Variants of a nanobody against Roseburia YqeC

The target was the selenium-dependent hydroxylase accessory protein YqeC from Roseburia: MSYIISYVGAGGKTSSIYQDAAAFVNEGKKVMITTTTHMYVPKDRVFIDGREKSCEKLREEVAGILKKNGICVCGTILSDNKKTEIYAVGKCAGNDAVEEQQKMEPEKFKTLSVKQLTAVCKEADVVLIEADGAAHKAAKAPEAWEPAVYAQSNKVVIVMGLHAVGGSVDEVCHRPECVKEALDCDGAHLLTRTDLDVLMAVYEKKIGQQFPGMETERRYFIKSS

The starting nanobody, numbered sequentially rather than by an antibody scheme, was: DVQLVESGGGLVQAGGSLRLSCAASGFTSSGVEMSWGRQAPGKGREWVSGIKLKSGIQAYASSVKGRFTISRDNAKNTLYLQMNNLKPEDTALYYCARIEKEGPKLAEYWGQGTQVTVSS

Predicted starting complex, target first:
Amino acid sequence: MSYIISYVGAGGKTSSIYQDAAAFVNEGKKVMITTTTHMYVPKDRVFIDGREKSCEKLREEVAGILKKNGICVCGTILSDNKKTEIYAVGKCAGNDAVEEQQKMEPEKFKTLSVKQLTAVCKEADVVLIEADGAAHKAAKAPEAWEPAVYAQSNKVVIVMGLHAVGGSVDEVCHRPECVKEALDCDGAHLLTRTDLDVLMAVYEKKIGQQFPGMETERRYFIKSS
Amino acid sequence: DVQLVESGGGLVQAGGSLRLSCAASGFTSSGVEMSWGRQAPGKGREWVSGIKLKSGIQAYASSVKGRFTISRDNAKNTLYLQMNNLKPEDTALYYCARIEKEGPKLAEYWGQGTQVTVSS
Repeated sequence: MSYIISYVGAGGKTSSIYQDAAAFVNEGKKVMITTTTHMYVPKDRVFIDGREKSCEKLREEVAGILKKNGICVCGTILSDNKKTEIYAVGKCAGNDAVEEQQKMEPEKFKTLSVKQLTAVCKEADVVLIEADGAAHKAAKAPEAWEPAVYAQSNKVVIVMGLHAVGGSVDEVCHRPECVKEALDCDGAHLLTRTDLDVLMAVYEKKIGQQFPGMETERRYFIKSS
Repeated sequence: DVQLVESGGGLVQAGGSLRLSCAASGFTSSGVEMSWGRQAPGKGREWVSGIKLKSGIQAYASSVKGRFTISRDNAKNTLYLQMNNLKPEDTALYYCARIEKEGPKLAEYWGQGTQVTVSS
């Protein structure tokens, strides 16, 4: 029932996901966004935390939010991203004033369990999955265990940022050693458009070997202003 | 003076073939890659195919993969593009480009282009 798209690569995956989500919502589709790796919890979208929830409970919450809002983000909150530092300042003898200062860390989430993910995907018309880590770099080659494509995906979008062109491998790539191997270069090598297409082909080959017949799309992300 | 001169364009019917050539002269051994691009009337430039000069690694745009083949002849310092199963949407001015490393930057040099017109 649901159409599932995994996004891999670097340099614009999250932006591509939200752009595509907006387009699907404008078509009247119910859209769920999630990850098989890590994402930041959005500040401008409803987020549904799957921690300590049964598959039935989570499914009902997702269905309700999708009916109301047409879009949601769902995943498992990472507890280490809720760290709070408290500093106390007090007075001796008389007036006790405690001033607590909390540091707010950006919240991250990870994948749902396999059972949870299977259950909630059925509630959306379209599911968009961030399925690769990029450490905010513009280009990437995959490690042996990457990308973490969701096996039930109908399509994989492979993203590379065009702003990687002209930058050195060591500066603009995630997994620079994998990139060096794929391109037969060193870390000072300046990327060209052809280099990005080689990296795209590495992802296509890897995905095709793991999921024969999987539809793929190359996306060269243009970073606006 | 560096120079890139394209040739081999022309008029061909859909399903036909053409082979483009690009003669390079005046360049040093600092070349990084050579490539083919194209520009249809009223459209932006589109990268078509590239080849790394040291490794020989080749890459193709999705729209041409399986139909076009990039190659080079180092002795003649010439780049080729074999274009098979041509389609009307392949109609464009085809130009070759060469990327040189100049200090900490890349510099891109372009030819004047050769016209390819594919009739339906």

All structures and binding effects described here were computed, not measured.

The first mutant carried G50→Q in CDR2, where the glycine only grazed target T194. The prediction was that it might well bind far less avidly than the starting design, which remained the running best. No reliable bound arrangement emerged. Glycine has no side chain, and there was probably too little room for a glutamine.

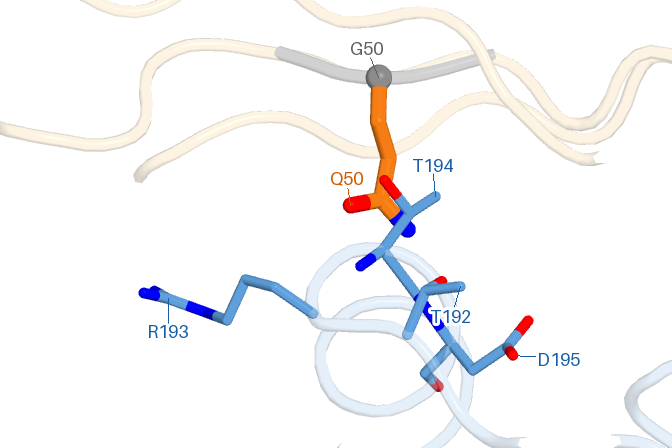
G50→Q laid onto the earlier pose near target T192, R193, T194 and D195, with the old residue gray, the new one orange and the target's residues blue. In every panel, a dashed line is a polar contact in that particular model; the description keeps to bonds found in a majority of the models.

The edit A59→Y put an aromatic ring in place of a CDR2 methyl group that rested against target D197. The computed change in binding was a large decrease, and alanine stayed. The mutant could not be placed on the target with confidence, which suggested that the ring was too bulky for so close an approach.

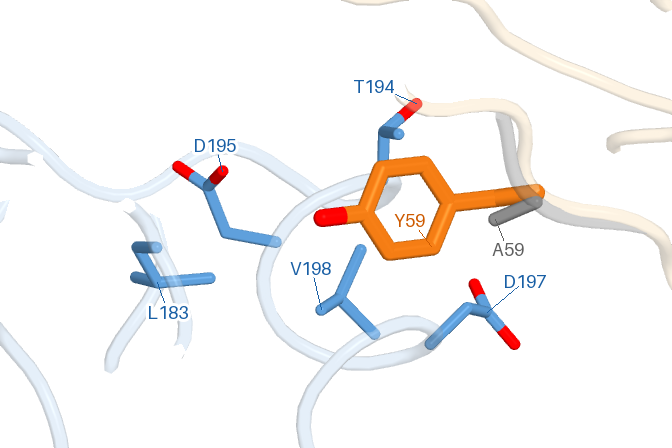
A59→Y laid onto the earlier pose, with target L183, D197 and V198.

In CDR1, E33→T shortened a glutamate that lay against target T192 and hydrogen-bonded to both T192 and T194. Compared with the running best, the mutant showed a loss of predicted affinity and was set aside. Its position on the target was uncertain. In this background, threonine may have been unable to make up for the glutamate's hydrogen bonds.

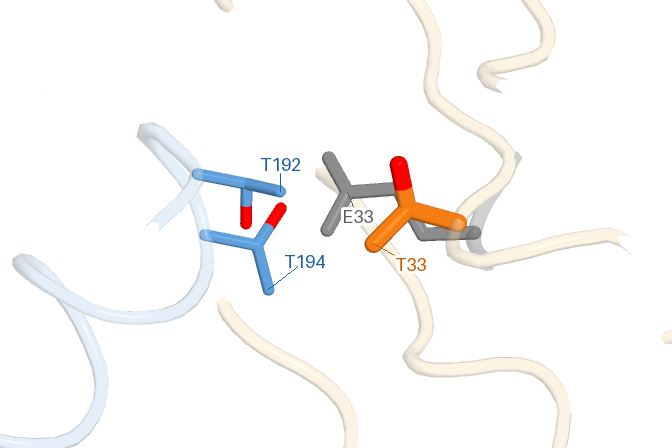
E33→T laid onto the earlier pose beside target T192 and T194.

The edit K52→I replaced a CDR2 lysine that hydrogen-bonded to target T192, leaned on T194 and formed a salt bridge with D195. Affinity was expected to stay about where it was, and lysine was retained. Isoleucine made only glancing contact with target T194, D195 and V198. The contacts did not explain why losing the polar interactions cost so little.

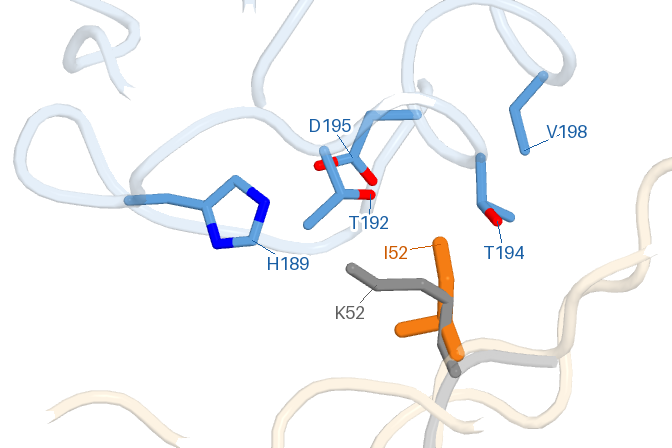
K52→I among target T192, T194, D195 and V198.

The next mutant, G50→L, returned to the glycine that skimmed target T194. Predicted affinity went down sharply, so glycine stayed, and no dependable complex was obtained. Since polar glutamine and nonpolar leucine fared alike, the likely difficulty was size rather than polarity.

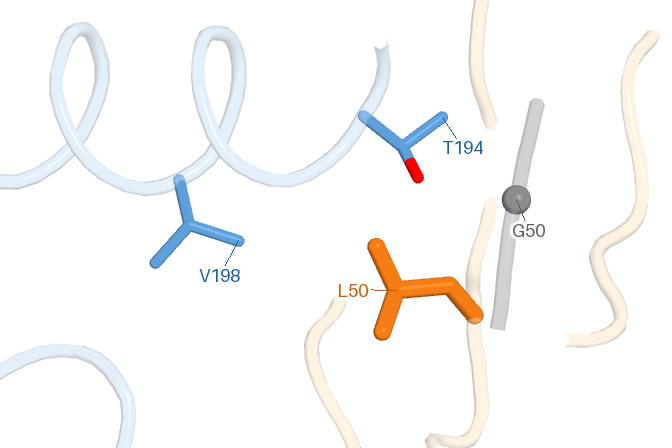
G50→L beside target T194 and V198.

In CDR3, P104→G removed a proline that only brushed target L190. Engagement with the target was predicted to be enhanced, and this mutant became the running best. Glycine touched L190 just as lightly, but binder S62, in the framework, gained a hydrogen bond to target R218. Proline restricts the backbone and glycine frees it, so a more pliant loop may have let the whole nanobody settle differently.

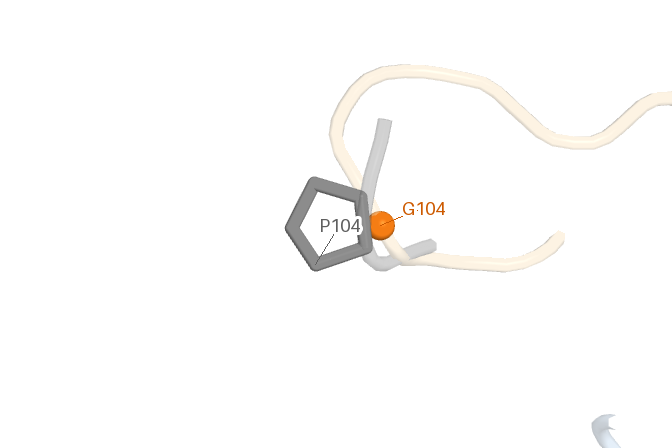
P104→G, with no target residue close enough to be drawn.

The edit G104→Y then put a large side chain on the new glycine, at the fringe of target L190. The models suggested that this binder might well hold the target less avidly, and glycine was kept. Tyrosine still scarcely reached L190, so it probably gave up backbone freedom without adding useful packing.

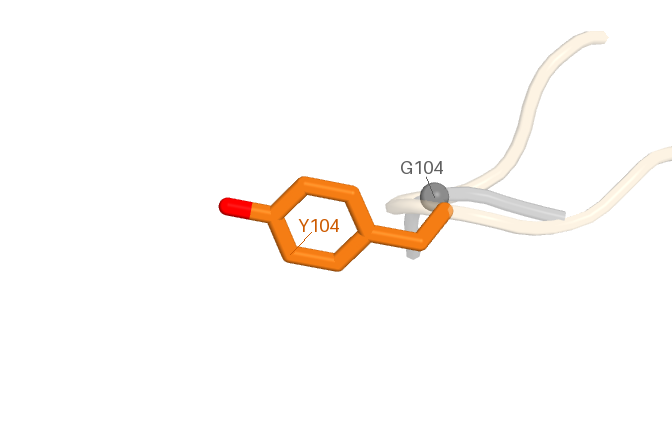
G104→Y, with no target residue within drawing distance.

The edit V32→L lengthened a CDR1 side chain that lightly touched target T192. The computed change in binding was an increase, and L32 joined G104 in the running best. Leucine itself had no steady contact with the target. Elsewhere, binder A59 gained packing against target V198 and binder L106 against target T192, while binder I99 lost its contact with T192. The benefit therefore seemed indirect, perhaps a shift in how the loops sat together.

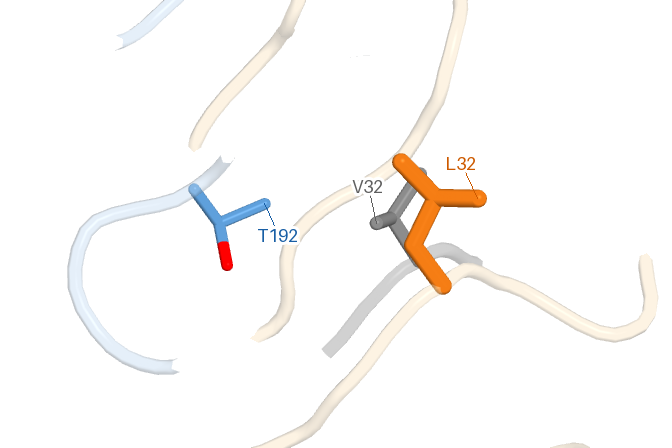
V32→L near target T192.

In CDR3, L106→V trimmed a leucine that nestled against target G166, L190 and T192. Relative to the running best, the mutant showed a large loss of predicted affinity and was dropped. Valine reached only L190, and binder W47 lost a hydrogen bond to target T194. The shorter, β-branched side chain apparently could not span the patch that leucine covered.

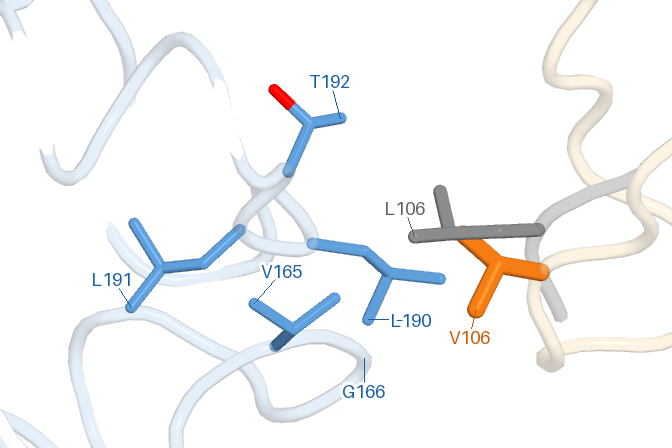
L106→V against target G166, L190 and T192.

The edit L106→W offered a larger side chain to the same patch of target G166, L190 and T192. Affinity was expected to decrease greatly, and leucine remained. The modelling settled on no convincing complex. Tryptophan is also hydrophobic, but its broad, rigid rings probably did not fit the available space.

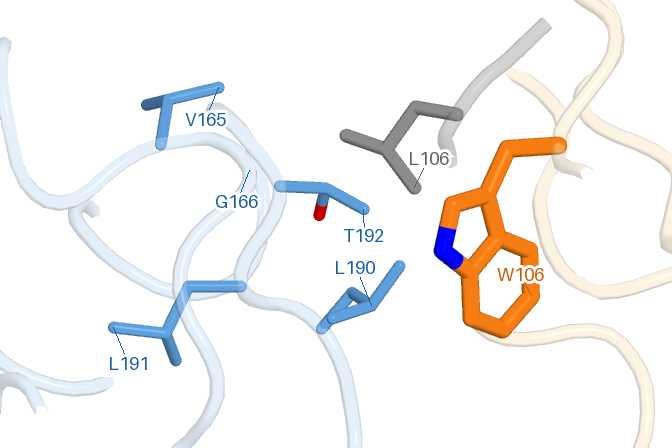
L106→W laid onto the earlier pose, with target G166, L190 and T192.

With L106→P, the leucine lying on target G166, L190 and T192 gave way to a cyclic residue. Predicted affinity fell steeply, leaving the running best unchanged, and the binding geometry was unresolved. Proline lacks leucine's reach and may also have distorted CDR3. Together, the substitutions here pointed to a need for leucine's shape as well as its nonpolar character.

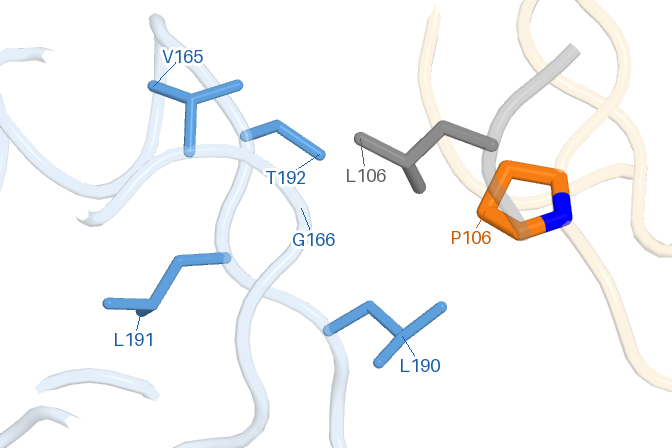
L106→P laid onto the earlier pose, with target G166, L190 and T192.

The edit E33→T was next made in the background containing L32 and G104. Here the glutamate still lay against target T192 and hydrogen-bonded to T192 and T194, but it also sat near the like charge of target D195. Engagement was predicted to be enhanced, and T33 entered the running best. Threonine packed against target T192 and T194, and binder L32 and I99 both came to rest on T192. Binder K52 lost its hydrogen bond to T192 but gained contact with target L183. Relief of charge repulsion and closer packing were plausible reasons. The same edit had been unfavorable in the starting design, so its value appeared to depend on one or both of the intervening edits.

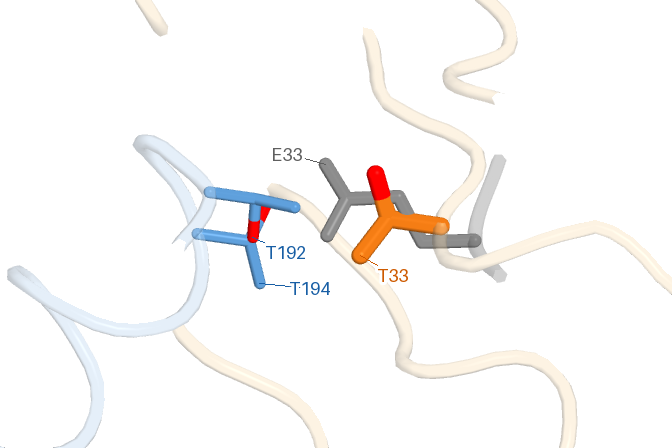
E33→T beside target T192 and T194.

The edit G104→T placed a small polar side chain where glycine made marginal contact with target L190. By prediction, the binder might well bind much as before, and glycine was carried forward. Threonine's contact with L190 was equally faint. Glycine's unusual flexibility thus seemed dispensable, and the position may simply have suited a small residue better than a proline or a bulky ring.

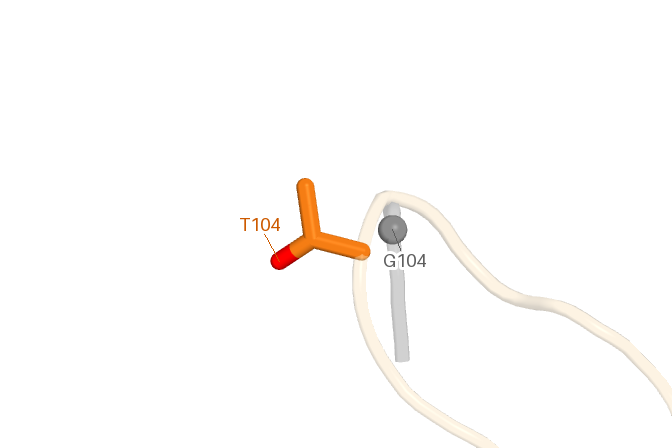
G104→T, with no target residue near enough to appear.

The edit K52→M removed the charge from a lysine that now lay against target L183 and formed a salt bridge with D195. The computed change in binding was a large decrease, so lysine stayed. Methionine touched target L183 and V198 but could not pair with D195. Yet isoleucine had earlier given up that salt bridge with little effect. The charge pair may have mattered more once the hydrogen bonds of binder E33 were gone, although the two mutants differed in both side chain and background.

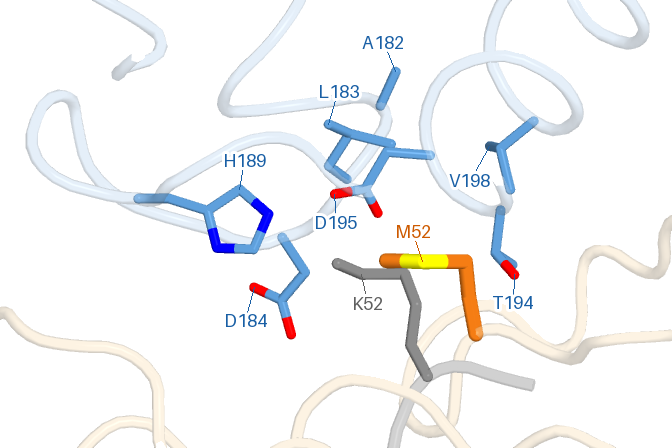
K52→M among target L183, D195 and V198.

In CDR2, I57→K introduced a charge where isoleucine sat against target L183 and V198. Compared with the running best, the mutant showed a large loss of predicted affinity and was not kept. It had no well-defined placement on the target. A flexible, charged lysine was probably a poor partner for these nonpolar side chains, since burying its amino group would mean stripping away water.

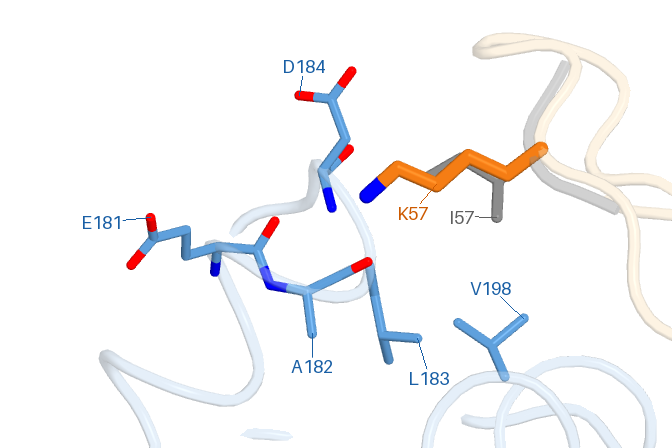
I57→K laid onto the earlier pose, with target L183, D184 and V198.

The best design overall combined V32→L, E33→T and P104→G. It had a confidently modelled interface and was predicted to bind far better than the starting design. Its sequence was: DVQLVESGGGLVQAGGSLRLSCAASGFTSSGLTMSWGRQAPGKGREWVSGIKLKSGIQAYASSVKGRFTISRDNAKNTLYLQMNNLKPEDTALYYCARIEKEGGKLAEYWGQGTQVTVSS

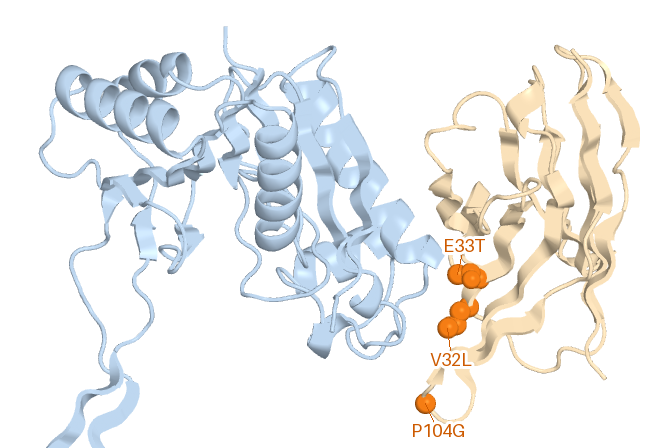
The whole final complex, with the target pale blue, the binder pale orange and the side chains that differ from the start shown as orange spheres.

The predictions favored a binder that fitted closely over target L190, T192 and T194. Binder position 106 called for leucine, which spanned target G166, L190 and T192. Threonine suited binder position 33 once L32 and G104 were present, while binder L32 and I99 added packing on target T192 and binder K101 on target L190. In CDR2, the preferred residues were a nonpolar I57 against target L183 and V198, a small A59 against target D197 and V198, and a positive K52 paired with target D195. The framework also made contacts, though no edit tested them: binder W47 met target R193, T194 and D197, and binder S62 and the backbone of Y60 hydrogen-bonded to target R218.

The predictions disfavored added bulk at binder positions 50 and 59, lysine at 57, methionine at 52 in the final background, and a shorter, larger or cyclic residue at 106. Binder position 104 hardly touched the target, yet was expected to do better with glycine or threonine than with proline or tyrosine.